The target is an MGMT family protein from Corynebacterium pygosceleis, possibly one domain of it: MRRLRRASASIPEGMWASYGDVGAAIGTGARAVGTMLATGAGFTGAHRILRADGTVSEGFRWADDGDDRDPRSLLVAEGVVFTGAGRAARICRMEVDELRALISAPSPPG

The starting binder is a nanobody (VHH) of 113 residues: DVQLVESGGGLVQPGGSLRLSCAASESFHNNYMMAWYRQGPGEQRELVAVIVPDDFARYADSVKGRFTISRDNAKNMVYLLMSNLRPEDTAVYYCNRRNKDPWGQGTQVTVSS

Computed backbone of the complex, before any changes:
Amino acid sequence: MRRLRRASASIPEGMWASYGDVGAAIGTGARAVGTMLATGAGFTGAHRILRADGTVSEGFRWADDGDDRDPRSLLVAEGVVFTGAGRAARICRMEVDELRALISAPSPPG
Amino acid sequence: DVQLVESGGGLVQPGGSLRLSCAASESFHNNYMMAWYRQGPGEQRELVAVIVPDDFARYADSVKGRFTISRDNAKNMVYLLMSNLRPEDTAVYYCNRRNKDPWGQGTQVTVSS
């Protein structure tokens, strides 16, 4: 859980990662990532974790049941480019090694 | 909000090189990606290169292997080194963080065929 919180928070605005990418970066599988996001709280950047094809998961839910913000609208506002068929662009996708590096990096001072 | 000023454009022959600069009014390395975009005549603005906090870089397929994005955090600068330029690279180049306003004036790159 601590590693997932750090991983989701490490995805920069304007970027995204797949459930599988995040899983690989923290040593678990895509399904486990999805379950932890759905059942946990306090995750920053949960909307930046998408299916491998760049679409928002059909099962995506905010931890707060009263939160009905549209993940795709948030991603567009953050600078993620979407291609045809509603897929987040691959140029905005984090790679596993990049995620691992950001998760392991010291927090910036300010 | 961060102000961004692009410079370094010009007229070059095919196969030539240019280095674009983006000066930021404040530090942008804290969990921010920075990106270069371009807009050719009659075209929509397209994302060309991205740099993320640990200096990982990403490129559109059309420029991969020819362009290099980099940054100097001490100077609040982002650069785009363009080599082996082609006529289709002709565009106004912009740096931006969120693909939205405010945009700078951009810097014109013209590759004569």
């Amino acid at each position: 859980m601590r590693r997932l919180r750090r991983a989701s928070a490490s995805i920069p605005e304007g970027m995204w990662a797949s459930y599988g990418d995040v899983g690989a970066a923290i040593g678990t599988g895509a399904r486990a990532v999805g379950t932890m996001l759905a059942t946990g709280a306090g995750f920053t950047g949960a909307h930046r974790i998408l299916r491998a094809d760049g679409t928002v998961s059909e099962g995506f839910r905010w931890a707060d049941d009263g939160d009905d913000r549209d993940p795709r609208s948030l991603l567009v506002a953050e600078g993620v480019v979407f291609t045809g068929a509603g897929r987040a662009a691959r140029i905005c996708r984090m790679e596993v090694d990049e995620l691992r590096a950001l998760i392991s990096a010291p927090s910036p001072p300010g | 909000d961060v102000q961004l000023v692009e410079s370094g454009g010009g007229l070059v022959q095919p196969g030539g090189s240019l280095r674009l600069s983006c000066a930021a009014s404040e530090s942008f390395h804290n969990n921010y990606m920075m990106a270069w975009y371009r807009q050719g005549p009659g075209e929509q603005r397209e994302l060309v290169a991205v740099i993320v906090p640990d200096d990982f870089a990403r490129y559109a397929d059309s420029v991969k292997g020819r362009f290099t994005i980099s940054r100097d955090n001490a100077k609040n600068m982002v650069y785009l080194l363009m080599s082996n330029l082609r006529p289709e690279d002709t565009a106004v180049y912009y740096c931006n963080r969120r693909n939205k306003d405010p945009w700078g004036q951009g810097t014109q790159v013209t590759v004569s065929s």

The site spans the target's loop from Pro12 to Met15, the stretch from Ala77 to Val81, and loop and helix residues between Arg90 and Leu102. It mixes hydrophobic side chains with glutamates. The nanobody meets it with all three CDRs and framework residue Leu47. Numbering runs sequentially along each chain and follows no antibody scheme. Every structure and outcome here is computed, and none is measured.

The starting design is the first baseline, and the first mutant changes its Arg98 to Gly. This CDR3 arginine forms a salt bridge with target Glu13 and rests against target Glu78. The mutant is predicted to bind about equally well. Glycine only grazes target Glu78 and Gly79, while binder Arg58 picks up target Met15. The lost salt bridge seems to contribute little, and the baseline stands.

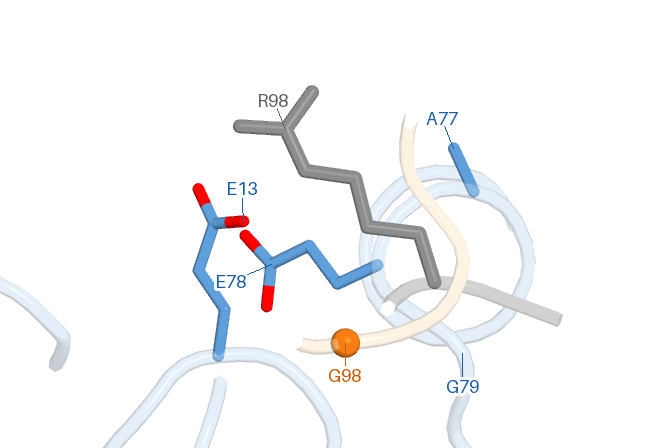
Arg98 to Gly, with the old side chain in gray, the new residue in orange, and target Glu13, Ala77, Glu78 and Gly79 in blue. The close-ups each come from a single predicted structure, whose polar contacts are dashed; the description keeps to bonds found in a majority of the models.

Next in CDR3 is Asn99 to Asp, at a residue that just brushes target Gly79 and Val81. Compared with the baseline, this produces looser predicted binding. No reliable pose emerges, so there are no new contacts to read. A negative charge may be unwelcome near a surface that already carries target Glu13 and Glu78.

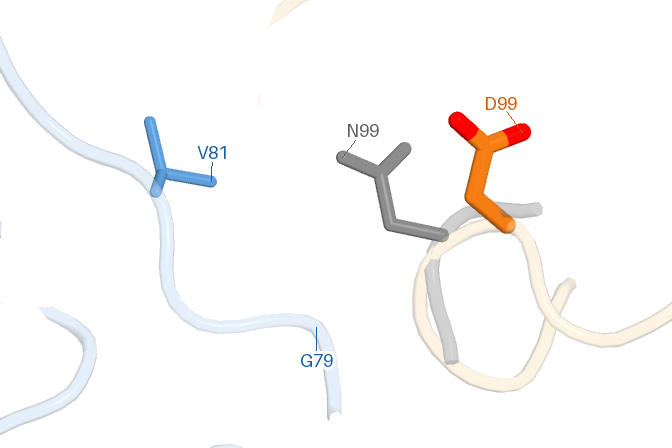
Asn99 to Asp, beside target Gly79 and Val81.

In CDR2, Phe56 to Asn replaces a ring that lies against Glu98 and Ala101 of a target helix. The computed outcome is a binder likely looser than the baseline. Its placement is uncertain, but a small polar amide would plausibly cover less of the helix than the ring does.

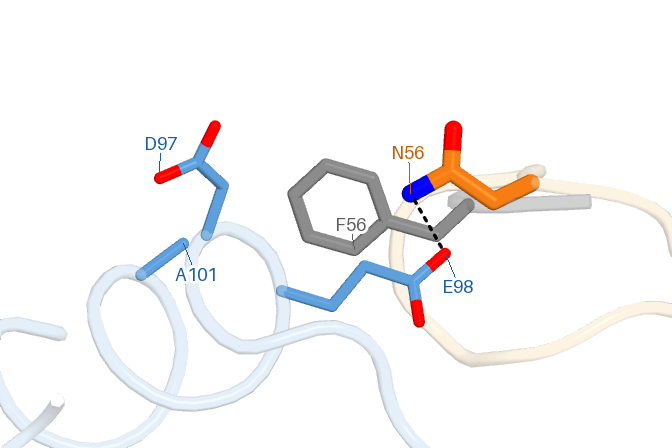
Phe56 to Asn, near target Asp97, Glu98 and Ala101.

One mutant combines Val52 to Thr, Phe56 to Tyr and Arg98 to Lys. The valine touches target Met15, the phenylalanine target Glu98 and Ala101, and the arginine target Glu13 and Glu78. In a word, the prediction is worse. The complex cannot be modelled with confidence. Both CDR2 changes add a hydroxyl to a nonpolar side chain, which may be costly to bury, but no single change can be blamed.

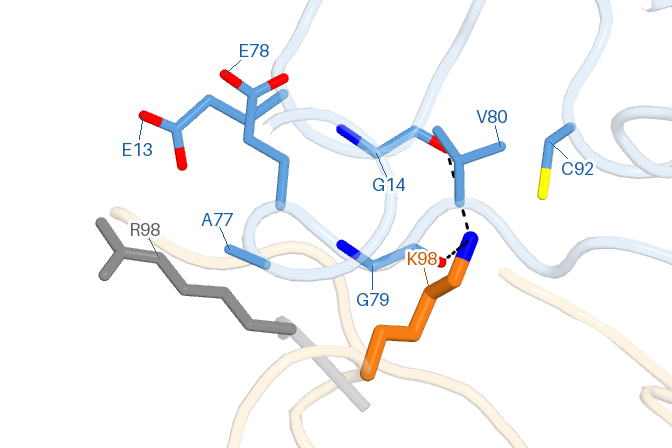
Arg98 to Lys, with target residues including Glu13, Gly14, Glu78 and Gly79.

Arg58 to Phe alters a CDR2 residue that leans on target Ile91, hydrogen-bonds to the backbone of target Arg93 and pairs with the charge of target Glu98. The model estimates that binding is greatly diminished. It finds no dependable pose. A phenyl ring offers neither a hydrogen-bond donor nor a positive charge, which probably accounts for the drop.

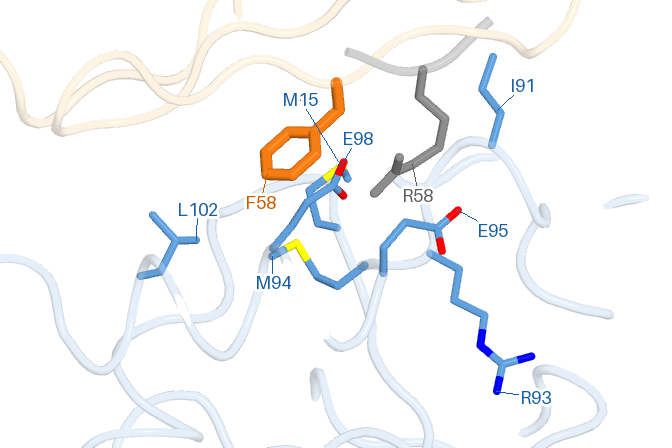
Arg58 to Phe, among target residues including Ile91, Arg93 and Glu98.

Val52 to Ile adds one carbon to the CDR2 side chain resting on target Met15. This mutant is predicted to bind the target better. Isoleucine keeps Met15 and also reaches target Met94, so it likely fills hydrophobic space that valine leaves open. The mutant becomes the baseline.

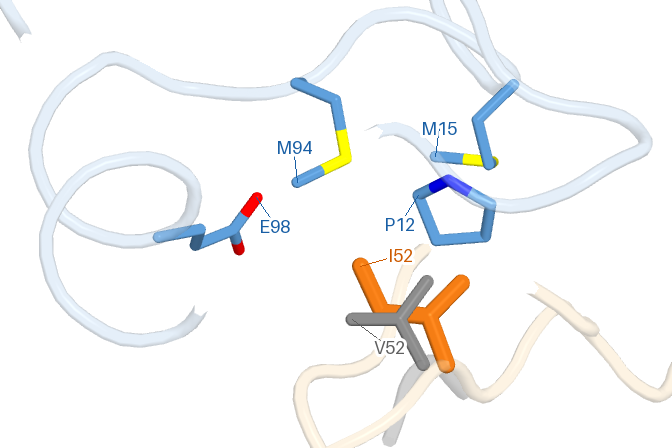
Val52 to Ile, with target Pro12, Met15, Met94 and Glu98.

Arg98 to Lys is now made alone, where the arginine still contacts target Glu13 and Glu78. Against the baseline, it gives equivalent computed binding. Lysine reproduces both the salt bridge and the packing, so the two bases appear interchangeable here. The change is not kept.

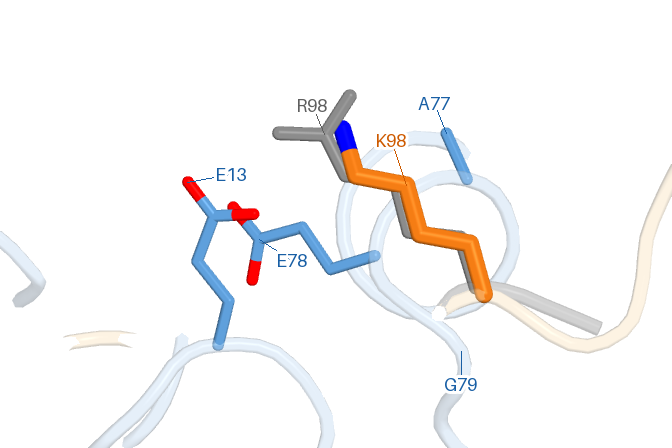
Arg98 to Lys, near target Glu13, Ala77, Glu78 and Gly79.

Arg58 to Lys makes the same exchange in CDR2, at the residue engaging target Ile91, the Arg93 backbone and Glu98. The prediction is a binder likely tighter than the baseline. Lysine retains all of these contacts and adds packing on target Met15. Its slimmer tip may fit more easily while still supplying the charge and donor that phenylalanine lacks. Lys58 joins Ile52 in the baseline.

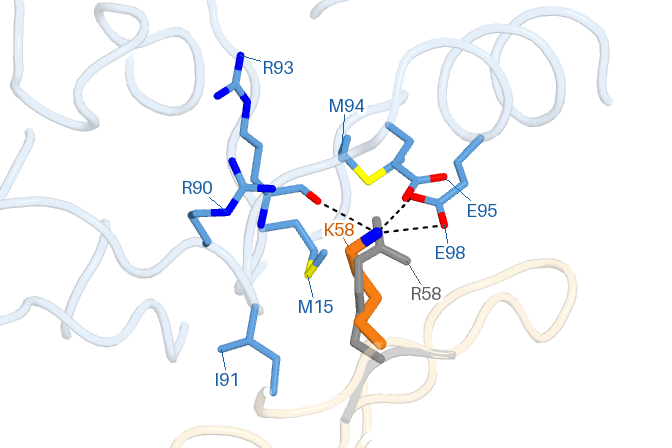
Arg58 to Lys, among target residues including Met15, Ile91, Arg93 and Glu98.

On this background, Arg98 to Lys is tried again, with the arginine still bridging to target Glu13 and lying on target Glu78. The one-word summary of the prediction is neutral. Lysine again makes the same contacts, and the baseline keeps its arginine.

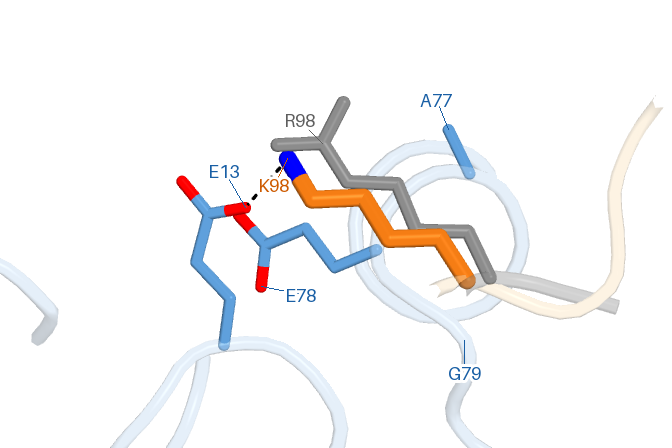
Arg98 to Lys, beside target Glu13, Glu78 and Gly79.

Val50 to Met, Lys58 to Phe and Arg97 to His come together. Val50 in CDR2 sits on target Ile91, Lys58 engages target Met15, Ile91, Arg93 and Glu98, and Arg97 in CDR3 has no stable contact. Estimated binding falls sharply, and no trustworthy pose results. Phenylalanine at binder position 58 was already damaging alone and could be explanation enough, leaving the other two changes unjudged.

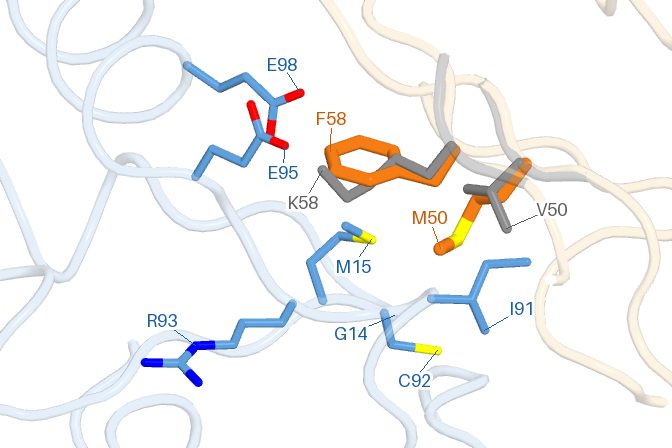
Lys58 to Phe and Val50 to Met, laid onto the earlier design's pose near target Met15, Ile91, Arg93 and Glu98.

Asn30 to Arg changes a CDR1 residue with no lasting hold on the target. The mutant is expected to bind about as well as the baseline. Arginine finds no steady partner either, and although binder Asn31 now touches target Pro108, that seems to add little. The baseline is unchanged.

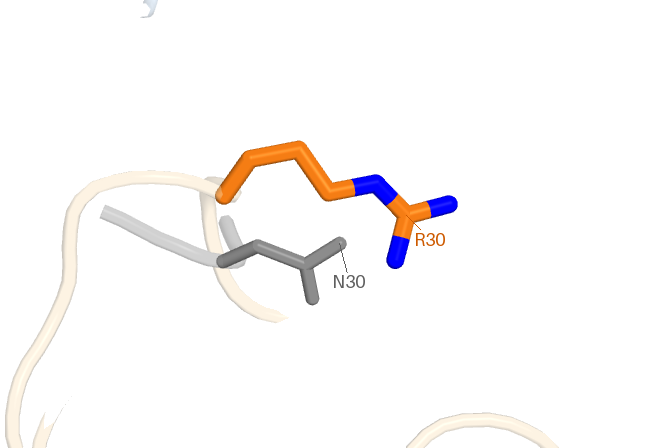
Asn30 to Arg, with no target residue close enough to be drawn.

The next mutant carries Met33 to Val, Arg98 to Lys and Asn99 to Thr. In the baseline, Met33 of CDR1 lies against target Gly14 and Gly79, Arg98 contacts target Glu13 and Glu78, and Asn99 skims target Val81. Together the changes produce tighter predicted binding.

Val33 rests on target Pro12, and Lys98 now packs against target Gly14 and Gly79 and hydrogen-bonds to both backbones. Thr99 lightly touches target Ala77 and Gly79. Binder Lys100 takes over the salt bridge to target Glu13, and binder Ile52 gains target Glu98. Since Lys98 alone was neutral, one reading is that shortening residue 33 opens room for it at the two glycines. No mutant isolates that effect, and all three changes enter the baseline.

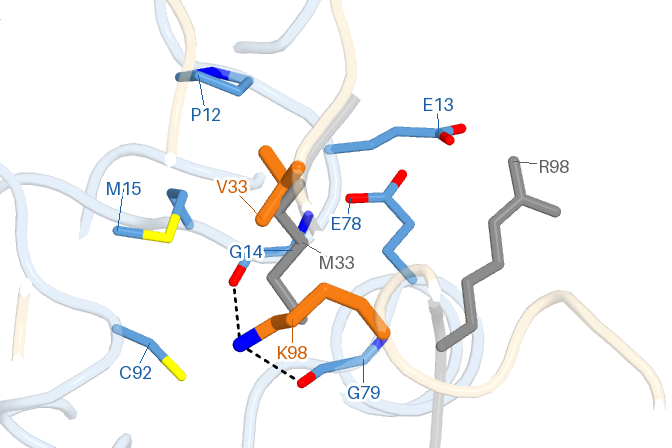
Arg98 to Lys and Met33 to Val, with target residues including Pro12, Glu13, Gly14 and Gly79.

Ala57 to Thr concerns a CDR2 residue that makes no consistent target contact. The computed result is likely on par with the baseline. Threonine only just reaches target Glu98, apparently too lightly to matter, and is not carried forward.

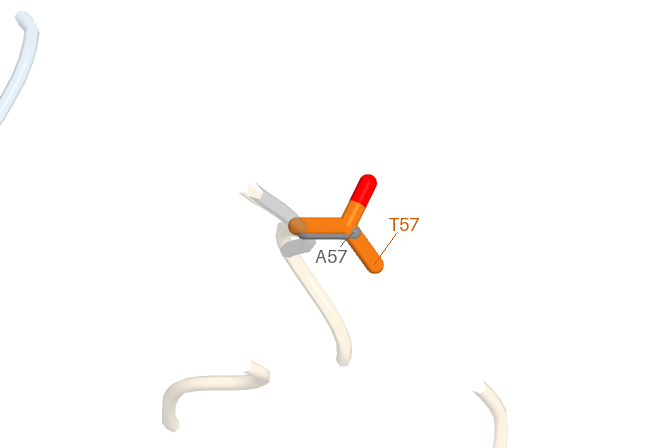
Ala57 to Thr, shown without target residues because none is near enough.

Phe28 to Ile, Pro53 to Leu and Asp54 to Glu are made together. Phe28 in CDR1 has no steady contact, while in CDR2 Pro53 sits against target Pro12 and Leu102, and Asp54 against Leu102. The predicted verdict is worse. Leu53 keeps only Leu102, and neither Ile28 nor Glu54 holds the target. Binder Tyr32 gains target Leu102, Ala105 and the Pro106 backbone, but Ile52 loses target Met15 and Lys98 its packing on target Gly79. The new contacts seem not to repay those losses, though the responsible change is unclear.

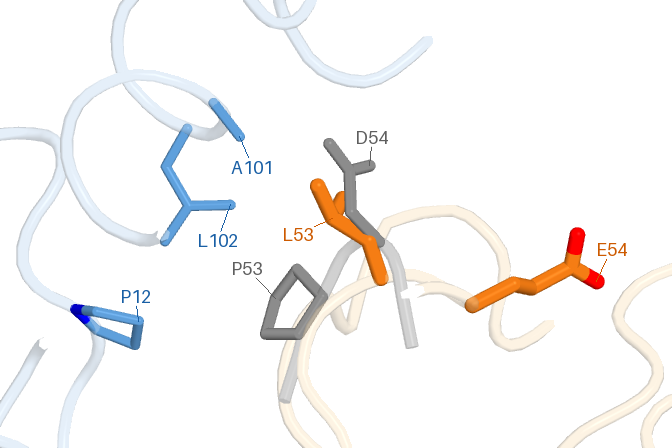
Pro53 to Leu and Asp54 to Glu, with target Pro12, Ala101 and Leu102.

Another mutant pairs Pro53 to Leu with Asn30 to Arg and Tyr32 to Pro. In this baseline Asn30 touches target Gly110, Tyr32 has no regular partner, and Pro53 contacts target Pro12 and Leu102. The model estimates diminished binding. Arg30 meets target Pro109, Pro32 meets target Leu102, and Leu53 lies on target Ala101 and Leu102. Binder Ile52 trades target Met15 for Leu102, Lys98 stops packing on target Gly79, and Lys100 loses its bridge to target Glu13. The recurring losses cast suspicion on the shared leucine.

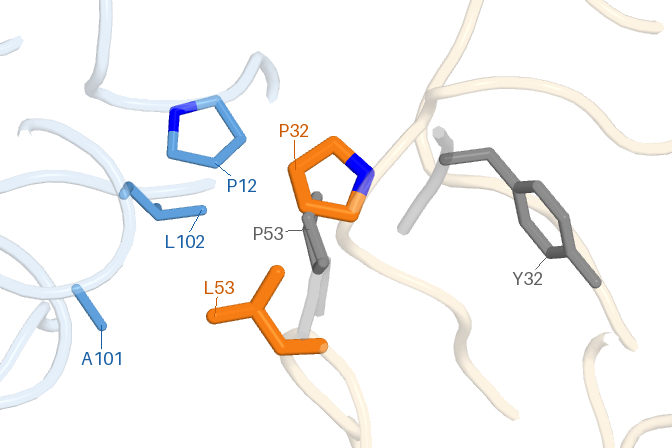
Pro53 to Leu and Tyr32 to Pro, near target Pro12, Ala101 and Leu102.

Pro53 to Leu is then made alone, replacing the ring that touches target Pro12 and Leu102. The mutant is predicted to bind worse. Leucine gives up Pro12 for target Ala101, while binder Asn30 gains target Pro108 and Tyr32 gains target Leu102 and Ala105. Binder Leu47, Ile52 and Lys98 lose their packing on target Val81, Met15 and Gly79, respectively. This change is therefore harmful by itself in the model, perhaps because the compact, rigid proline helps seat the whole binding face.

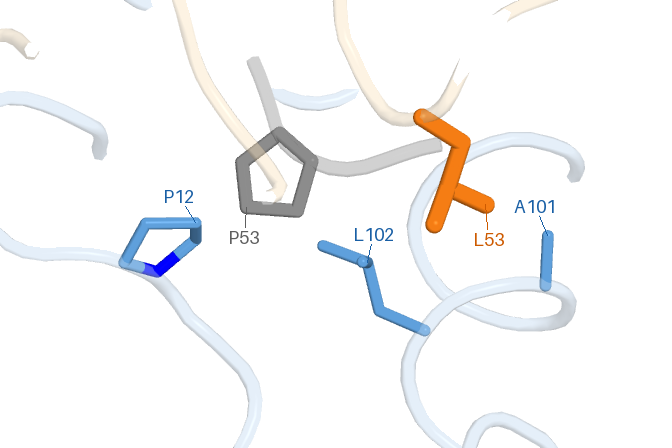
Pro53 to Leu, with target Pro12, Ala101 and Leu102.

Ile52 to Ser, Pro53 to Gln and Lys98 to Leu form the next mutant. Ile52 covers target Met15, Met94 and Glu98, Pro53 touches target Pro12 and Leu102, and Lys98 bonds to target Gly14 and Gly79. Relative to the baseline, computed binding is far looser. The pose shifts: Ser52 merely grazes target Pro12 and Glu13, Gln53 has no steady contact, and binder Phe56 leaves target Ala101. Leu98 rests on target Gly79 and Val81, but its side chain cannot hydrogen-bond. Losing hydrophobic packing and polar anchoring together is the probable cause, with each change's share unknown.

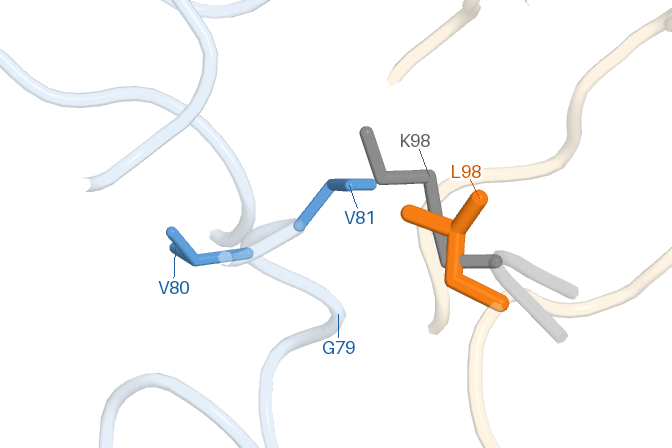
Lys98 to Leu, with the old binder laid onto the new pose beside target Gly79, Val80 and Val81.

Pro53 to Ile puts a beta-branched residue in place of the proline against target Pro12 and Leu102. The predicted outcome is a much looser binder than the baseline. Like leucine, isoleucine contacts target Ala101 and Leu102 and abandons Pro12. Binder Tyr32 and Ile52 gain target Leu102, and Phe56 gains target Asp97. However, Lys98 loses both its hydrogen bond and its packing at target Gly79, and Lys100 its bridge to target Glu13. Hydrophobicity alone apparently cannot replace proline's shape.

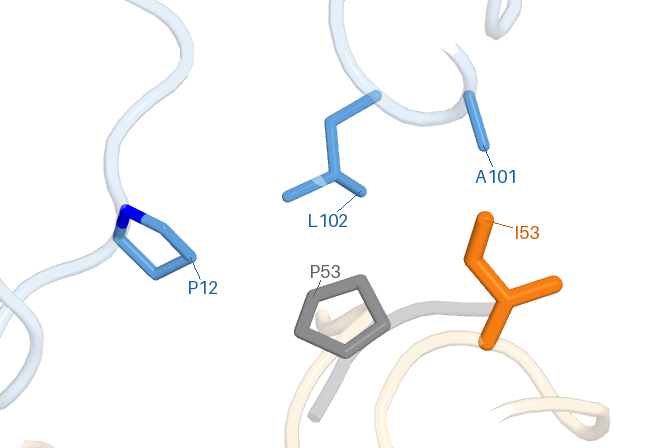
Pro53 to Ile, beside target Pro12, Ala101 and Leu102.

Asp54 to Glu, made alone, lengthens the acidic side chain resting on target Leu102. In a word, the prediction is neutral. Glutamate keeps that contact, and binder Phe56 also reaches Leu102. This suggests that it was not the main problem when combined with Ile28 and Leu53. The baseline retains Asp54.

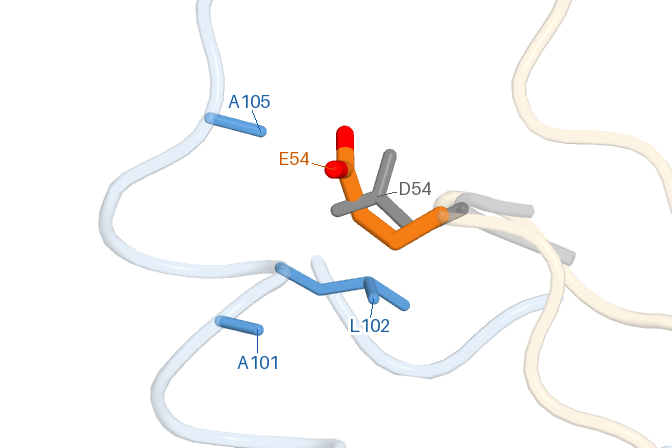
Asp54 to Glu, near target Ala101, Leu102 and Ala105.

The best design overall carries Met33 to Val, Val52 to Ile, Arg58 to Lys, Arg98 to Lys and Asn99 to Thr. It is predicted to bind far better than the start, with a confidently modelled interface.

Its sequence is: DVQLVESGGGLVQPGGSLRLSCAASESFHNNYVMAWYRQGPGEQRELVAVIIPDDFAKYADSVKGRFTISRDNAKNMVYLLMSNLRPEDTAVYYCNRKTKDPWGQGTQVTVSS

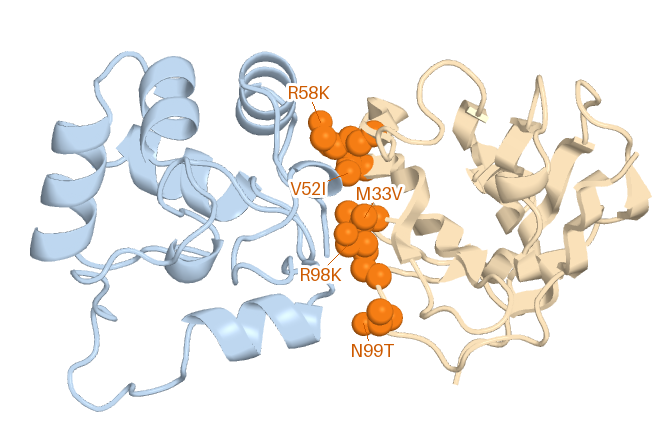
The final complex, with the target in pale blue, the binder in pale orange and the side chains that differ from the start as orange spheres.

The predictions favor a binder whose CDR2 carries much of the interface. Position 52 suits a hydrophobe long enough to reach both target Met15 and Met94, as isoleucine does. Position 53 prefers proline against target Pro12 and Leu102, and position 56 does better with phenylalanine than asparagine on target Glu98 and Ala101. Position 58 wants a positive hydrogen-bond donor for target Glu98 and the Arg93 backbone, with lysine ahead of arginine. Binder Leu47 and Val50 cover target Ile91, though neither is tested alone.

In CDR1 and CDR3, the favored arrangement is Val33, Lys98 and Thr99 as a set, with Lys98 bonding to the backbones of target Gly14 and Gly79 and Lys100 pairing with target Glu13. Single changes at binder positions 30, 54 and 57 make little computed difference. The predictions argue against phenylalanine at 58, leucine or isoleucine at 53, and aspartate at 99. They also disfavor mutants that gain contacts around target Leu102 while loosening the hold on target Pro12, Met15 or Gly79.